Mutational analysis of a minibinder against a putative pre-16S rRNA nuclease

The surface covered by the binder was a largely helical face of a putative pre-16S rRNA nuclease from Gemmataceae, together with a neighboring loop and short strand. All structures and effects described here came from computation, and none was measured experimentally.

Target sequence: MTLPARGRLLGIDPGTVRIGLAVCDPDRIIASPHGTYERRSPDADAAFFRQLMKAEQIVGFVVGLPISLNDTEGPKAKESREFAMWLTAETGLPVAFSDERFTSSYAEDSLIAAGVRRDKRKGKRDRIAAQFILQAFLDVK

Starting binder, 91 residues: RRHRYFLVFRQPPARSEAEREAREIFRRRAARLARELRGRLVLIDDNTLVFPYLDRTPAGRRLGPVKTVADAERAADEIDRVLGGRAELRR

Structure prediction before any mutation:
Amino acid sequence: MTLPARGRLLGIDPGTVRIGLAVCDPDRIIASPHGTYERRSPDADAAFFRQLMKAEQIVGFVVGLPISLNDTEGPKAKESREFAMWLTAETGLPVAFSDERFTSSYAEDSLIAAGVRRDKRKGKRDRIAAQFILQAFLDVK
Amino acid sequence: RRHRYFLVFRQPPARSEAEREAREIFRRRAARLARELRGRLVLIDDNTLVFPYLDRTPAGRRLGPVKTVADAERAADEIDRVLGGRAELRR
Repeated sequence: MTLPARGRLLGIDPGTVRIGLAVCDPDRIIASPHGTYERRSPDADAAFFRQLMKAEQIVGFVVGLPISLNDTEGPKAKESREFAMWLTAETGLPVAFSDERFTSSYAEDSLIAAGVRRDKRKGKRDRIAAQFILQAFLDVK
Repeated sequence: RRHRYFLVFRQPPARSEAEREAREIFRRRAARLARELRGRLVLIDDNTLVFPYLDRTPAGRRLGPVKTVADAERAADEIDRVLGGRAELRR
């Protein structure tokens, strides 16, 4: 299942406890941080994504895919692929992947550069990581 | 490769609808420029944008890889001119 050519995408940084979220404009020029969702039960999580996709008019998802520095996929990548399969099953929307290497360091470095205090960074980092995952996908030719 | 230098643009919070619109226009211009420079714009919040320096630029651009402080200063000056903003160079 492939992403539609146009329309808003939701970028996802899938965590075991918290999921970072970003959305882009319909023309896919800019990704913006959207929020963080604390995981609950599979049914509650599915309901959340169904509501979010309608509210934001999402036509597809972009999920971060953590690849090791030696270009292999480890257990975290398998978890991301399983999350994507679940998400498609629950929402009916296609999922694409984006290389997640370096996204967490860029998010942290960007927050530090912007002067965000240490005690505030953890809460913002997930959303910015999701923004970076989505933006990297939008910028690929 | 990690971007070692950052340009930070800060705006005071918008106090009118006209200012919110101007902020949005600026953000879209910044996003398009970032894409031209290899797509590296981070929105920290409504009023704070960060450009991590890009490792490569489009062909013909003089920004190139940023390895030194002098490289970073030239890139900052160019981005300031294009956007009309006041970037703060950070490391």

Initially, the binder's first strand lay against target Asp109, Ser110, Ala113 and Ala114, and its first helix met the target loop from Asp25 to Ile30. Its second strand ran between these patches, past target Gln131 and Phe132. Each step mutated the parent, meaning the best binder so far, which was retained unless the variant surpassed it.

In step 1, R1F and V8W produced much looser predicted binding than the parent. Binder Arg1 had no stable contact, whereas Val8, on the first strand, rested on target Ala113 and Ala114. The variant could not be placed reliably, perhaps because an indole was too large to lie against these small helical residues.

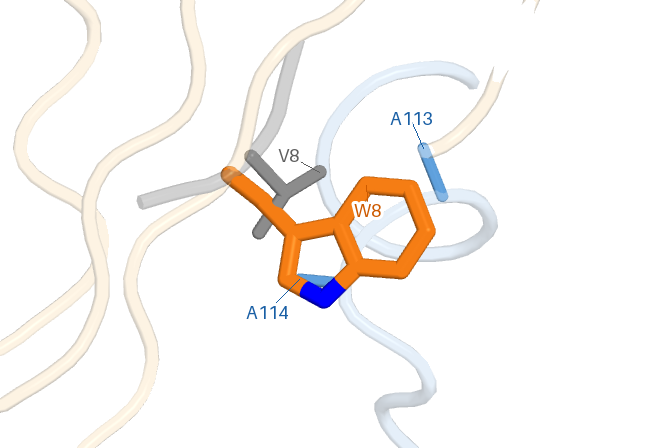
V8W near target Ala113 and Ala114, with the old side chain gray, the new one orange and target residues blue. Only one of the repeated predictions is pictured each time, with dashes for its possible hydrogen bonds; some don't hold up in repeat predictions, and the text doesn't count them.

Per the model, R10M and A31E in step 2 probably impaired recognition severely, leaving no dependable pose. Binder Arg10 had hydrogen-bonded to the backbone of target Ala114, which methionine's side chain cannot do. Ala31, on the binder's first helix, had touched target Ile30, so glutamate may have forced a charge against a nonpolar surface.

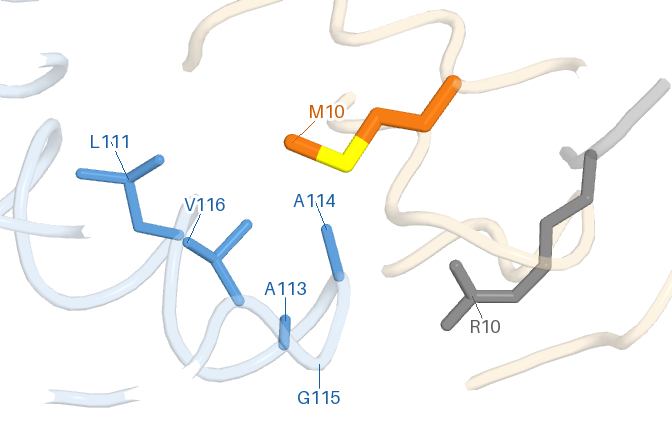
R10M, laid onto the earlier pose, near target Leu111, Ala113, Ala114 and Val116.

The L43Q/P52M variant of step 3 showed improved predicted binding and became the parent. On the second strand, Gln43 gave up leucine's packing on target Ile30 but hydrogen-bonded to Ser32, keeping its contact with Pro33 and its backbone bond to Gln131. On the third strand, Pro52 had only grazed target Ser110, whereas Met52 reached Tyr106 and Phe132. A flexible nonpolar chain suits such aromatic surfaces, although neither mutation was tested alone.

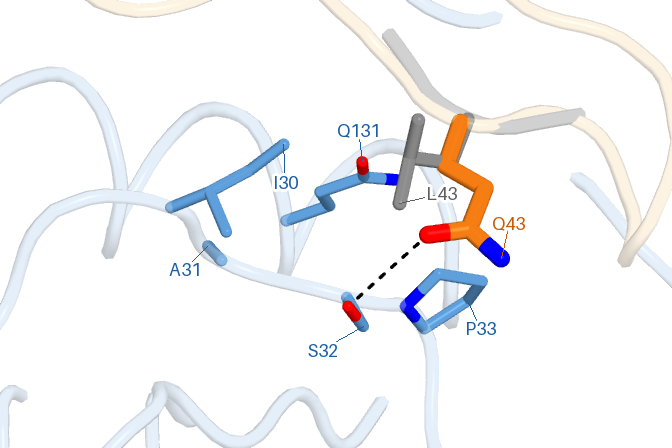
L43Q near target Ile30, Ser32, Pro33 and Gln131.

Applied to this parent in step 4, R35F and V50H strongly disfavored binding in the model, and no reliable complex emerged. Binder Arg35 had formed a salt bridge with target Asp139 and hydrogen-bonded to the backbone of Arg28 and Ile29, interactions unavailable to phenylalanine. Histidine also put a larger, polar ring where binder Val50 had met target Ser110.

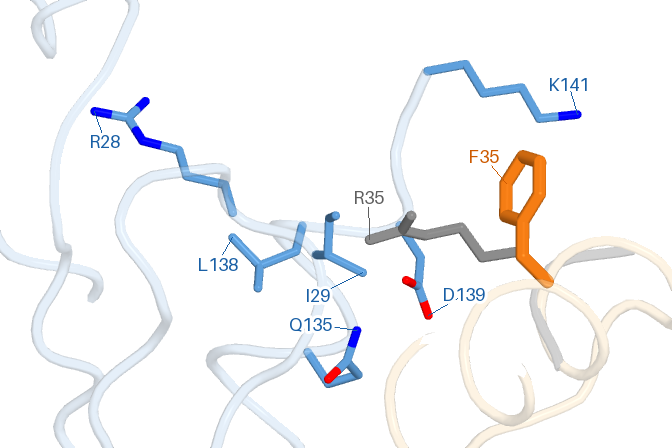
R35F, laid onto the earlier pose, near target Arg28, Ile29 and Asp139.

With V42I and Q43E in step 5, predicted binding suffered, and the pose became uncertain. Binder Val42 had lain against target Gln131 and Phe132, where isoleucine added bulk. Glutamate kept the shape of Gln43 but brought a negative charge beside target Ser32 and Pro33, where it may have been costly to bury.

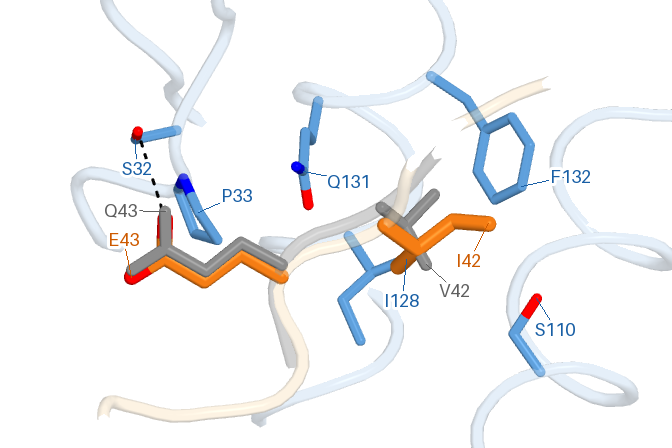
Q43E and V42I near target Ser32, Pro33, Gln131 and Phe132.

Step 6, Q43N with I44V, was predicted to be looser than the parent. The shorter Asn43 hydrogen-bonded to target Gln131 and the Ala31 backbone but lost Ser32 and Pro33. Binder Val44 still touched target Ser110 and Ala114 but no longer reached Leu111. New contacts from binder Tyr53 to target Tyr106 and Asp109 apparently did not compensate for the lost packing.

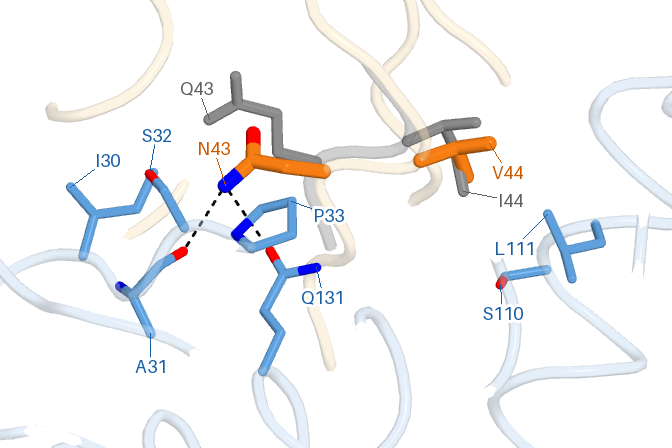
Q43N and I44V near target Ala31, Ser32, Pro33, Leu111 and Gln131.

In step 7, R28G and I44L produced much looser computed binding, without a credible pose. Glycine removed the salt bridge from binder Arg28 to target Asp25 and may have destabilized the first helix. Leucine, branched differently from Ile44, may also have fitted poorly against target Ser110, Leu111 and Ala114.

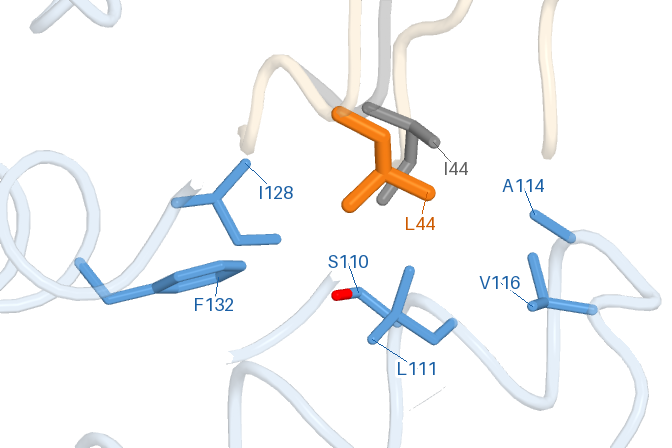
I44L near target Ser110, Leu111 and Ala114.

Per the model, R4L and V42I in step 8 probably left recognition intact, and the parent was kept. In a binder loop, Leu4 preserved arginine's packing on target Tyr106 while losing its hydrogen bond to Ser105 and salt bridge to Asp109, which thus seemed dispensable. Binder Ile42 still touched target Phe132. Its tolerance here pointed to Q43E as the likelier liability in step 5.

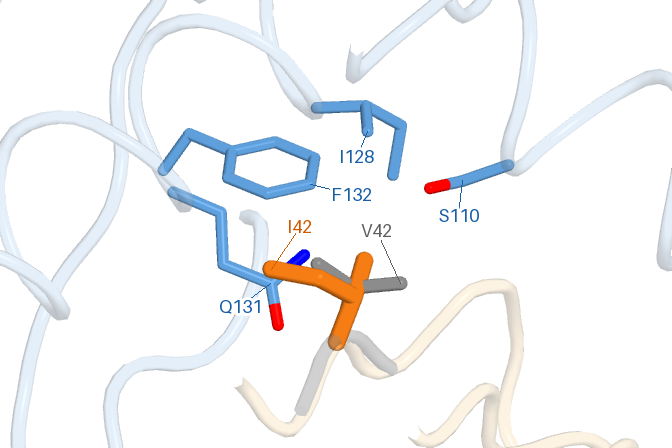
V42I near target Ser110, Ile128, Gln131 and Phe132.

The R10T/R40M variant of step 9 showed essentially unchanged predicted binding and was not adopted. Binder Thr10 lost the hydrogen bond to the target Ala114 backbone. On the second strand, Met40 kept arginine's contact with target Phe132 and added Gln135 and Ala136. Either both changes were minor or a gain offset a loss.

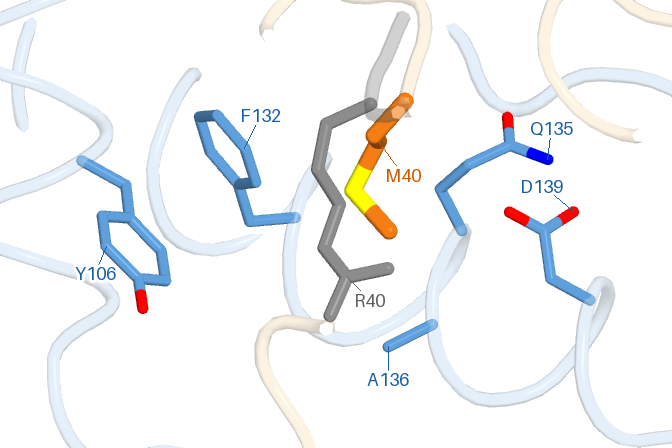
R40M near target Phe132, Gln135 and Ala136.

Applied to the parent in step 10, R4A and R40P strongly disfavored predicted binding, giving no trustworthy pose. Alanine at binder position 4 offered little of the surface that arginine or leucine had presented to target Tyr106. Proline removed the long side chain on target Phe132 and, lacking a backbone NH, may have distorted the second strand.

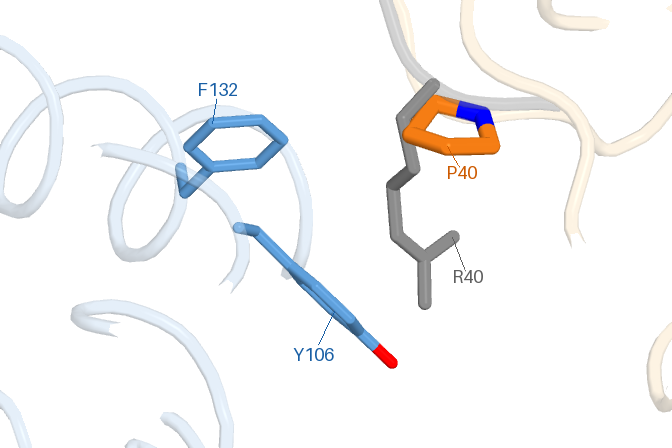
R40P, laid onto the earlier pose, near target Tyr106 and Phe132.

With T48P, L54I and R90M in step 11, modelled binding suffered greatly and the placement was unreliable. Binder Thr48 had scarcely reached target Ala114, so proline there may have acted by disturbing the third strand. Isoleucine reshaped a loop residue lying on target Tyr106, and methionine could not reproduce the hydrogen bond from binder Arg90 to the target Ala113 backbone.

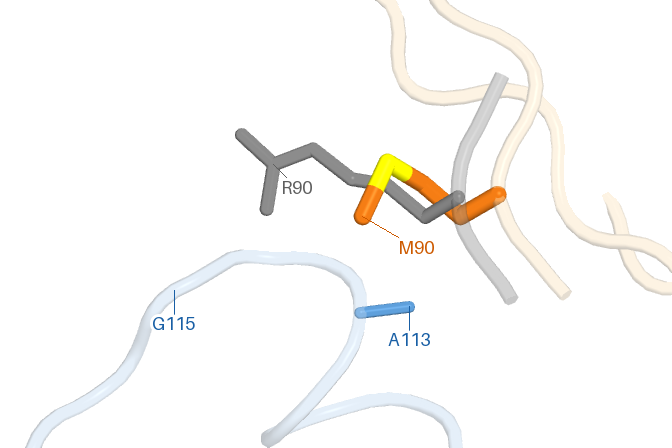
R90M near target Ala113 and Gly115.

Step 12, Q43L with A59S, was predicted to be tighter than the parent and replaced it. The restored Leu43 traded the hydrogen bond to target Ser32 for packing on Ile30 and Ser32, keeping its backbone bond to Gln131. Binder loop position 59 had no stable contact before or after. The site at 43 therefore appeared to prefer a nonpolar residue, suggesting that Met52 had supplied the gain in step 3.

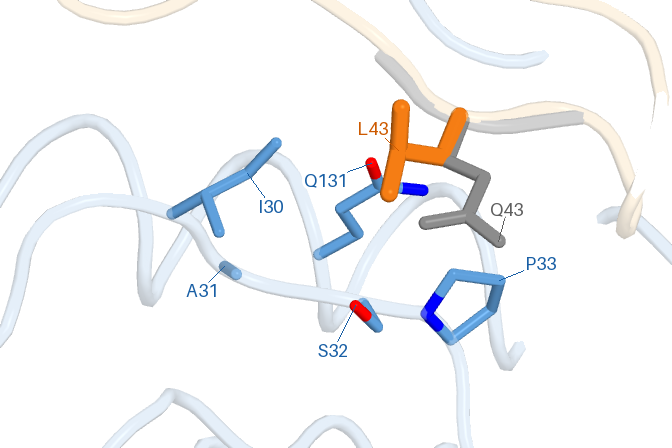
Q43L near target Ile30, Ser32, Pro33 and Gln131.

In step 13, L43E and M52I produced much looser predicted binding. Binder Glu43 hydrogen-bonded to target Ser32 and touched Pro33 but abandoned Ile30, again placing a charge in a partly nonpolar site. The shorter Ile52 kept target Phe132 but lost Tyr106.

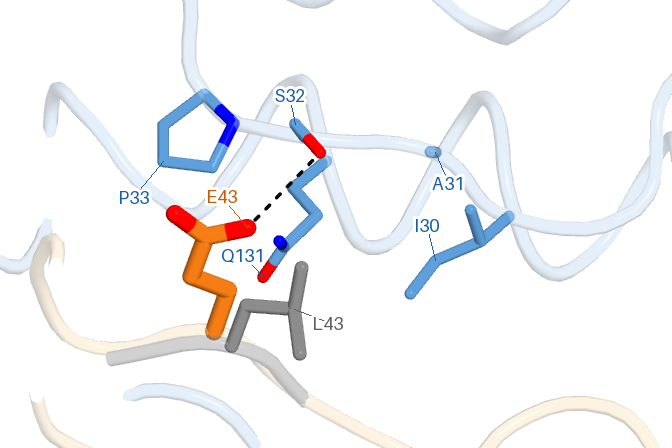
L43E near target Ile30, Ser32, Pro33 and Gln131.

Per the model, R40M and V42A in step 14 probably enhanced recognition, and both were carried forward. Binder Met40 spanned target Tyr106 and Phe132, where arginine had touched only Phe132. Ala42 kept Phe132 but relinquished target Ser110 and Ile128. Meanwhile binder Leu41 regained an earlier backbone bond to target Gln131, and Leu43 added packing on Pro33 and Gln131. The smaller residue may have let the strand settle closer, though its effect was not isolated.

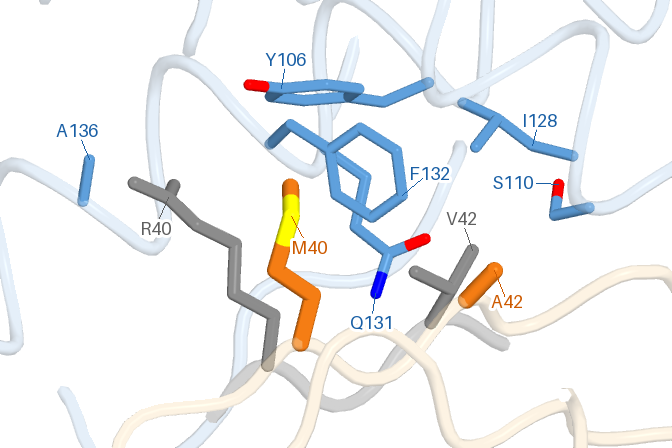
V42A and R40M near target Tyr106, Ser110, Ile128 and Phe132.

The A14I/E21R/L54P variant of step 15 showed improved predicted binding and became the parent. Binder positions 14, in a loop, and 21, in the first helix, made no stable contact before or after. Pro54 lay on target Tyr106, which Leu54 had by then ceased to touch consistently. Binder Pro58 and Ser59 gained contacts with target Phe102 and Asp99, respectively. Proline may have stiffened this loop in a useful shape.

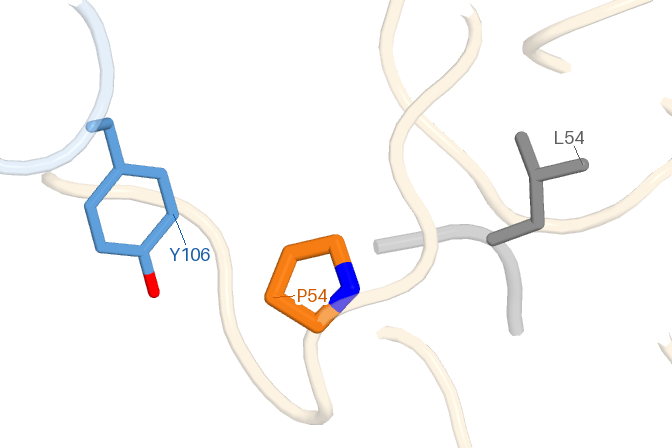
L54P near target Tyr106, with the old binder laid onto the new pose.

Applied to the new parent in step 16, T57E and S59Y strongly disfavored predicted binding. Binder Thr57 had brushed target Tyr106 and Ser59 had touched Asp99, but neither larger replacement found a stable partner. Binder Pro54 also left Tyr106, and Arg35 lost its salt bridge to target Asp139, suggesting a disturbance beyond the loop.

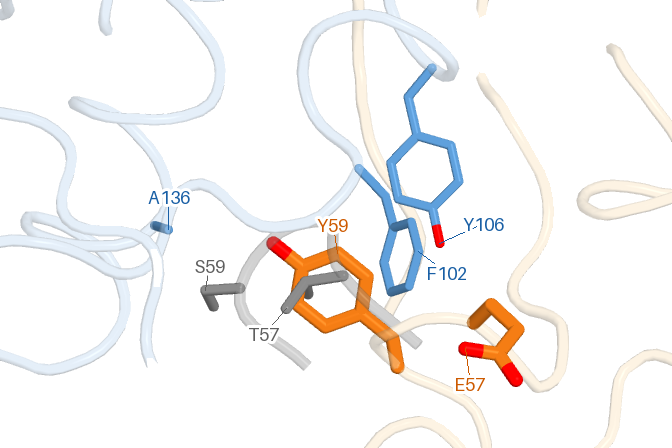
S59Y and T57E near target Phe102, Tyr106 and Ala136, with the old binder laid onto the new pose.

With L41Q, P54T and P58A in step 17, computed binding suffered greatly. Binder Gln41 retained the backbone bond to target Gln131, so its contacts revealed no defect. Thr54 only grazed target Tyr106. Ala58 kept Tyr106 and gained a backbone bond with target Arg101 but lost Phe102 and Thr103. Removing both prolines plausibly cost the loop rigidity as well as packing against aromatic rings.

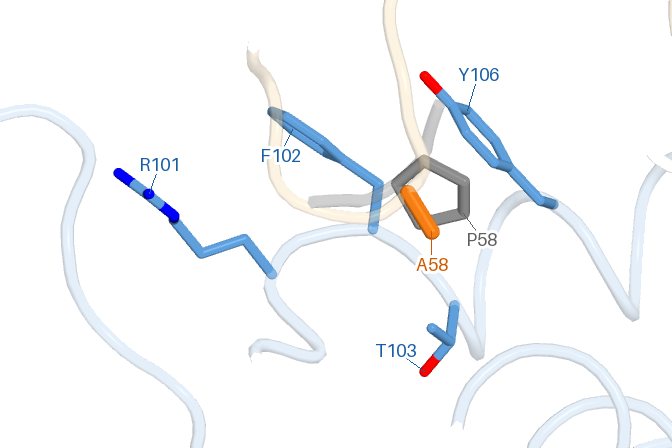
P58A near target Arg101, Phe102, Thr103 and Tyr106.

Step 18, R10D with A42I, was predicted to be far looser than the parent and yielded no reliable pose. Aspartate could not donate arginine's hydrogen bond to the target Ala114 backbone, and its charge may have been repelled by the carbonyl there. Isoleucine may have crowded target Phe132. However, both Ile42 and the loss of that bond had been tolerated in earlier parents, so the cause remained uncertain.

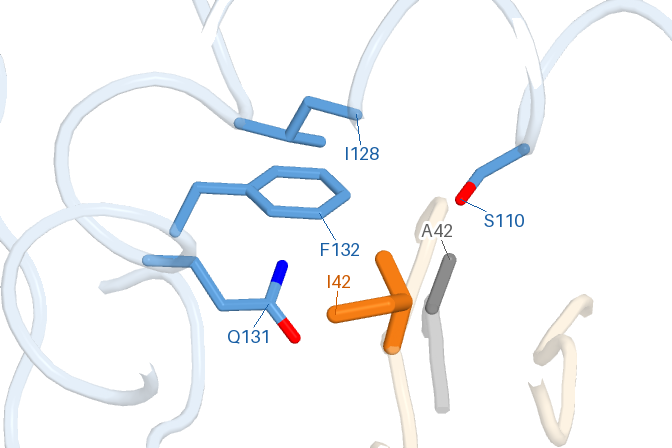
A42I near target Ser110, Ile128, Gln131 and Phe132.

The best design was that of step 15, with a confidently modelled interface and far better predicted binding than the start. It carried A14I, E21R, R40M, V42A, P52M, L54P and A59S.

Final binder: RRHRYFLVFRQPPIRSEAERRAREIFRRRAARLARELRGMLALIDDNTLVFMYPDRTPSGRRLGPVKTVADAERAADEIDRVLGGRAELRR

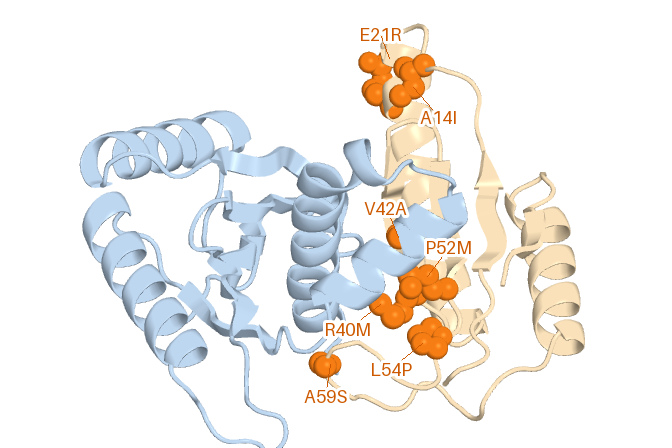
The final complex, with the target pale blue, the binder pale orange and side chains that differ from the start as orange spheres.

Although mutations were always tested in groups, the predictions favored an interface centered on the binder's second strand. Its backbone bonded to target Gln131 at positions 41 and 43, with a small residue at 42, leucine at 43 against target Ile30, Ser32 and Pro33, and isoleucine at 44 reaching Leu111. Target Tyr106 and Phe132 were best covered by flexible, nonpolar methionines at binder positions 40 and 52, with loop prolines at 54 and 58 extending the packing along Tyr106 to Phe102. At the edges, the favored designs kept binder Arg28 and Arg35 opposite target Asp25 and Asp139, and Arg10 and Arg90 at the backbone of target Ala114 and Ala113. The predictions argued against acidic residues at binder positions 10, 31 and 43, bulky rings at 8, 35, 50 and 59, and new prolines within the strands.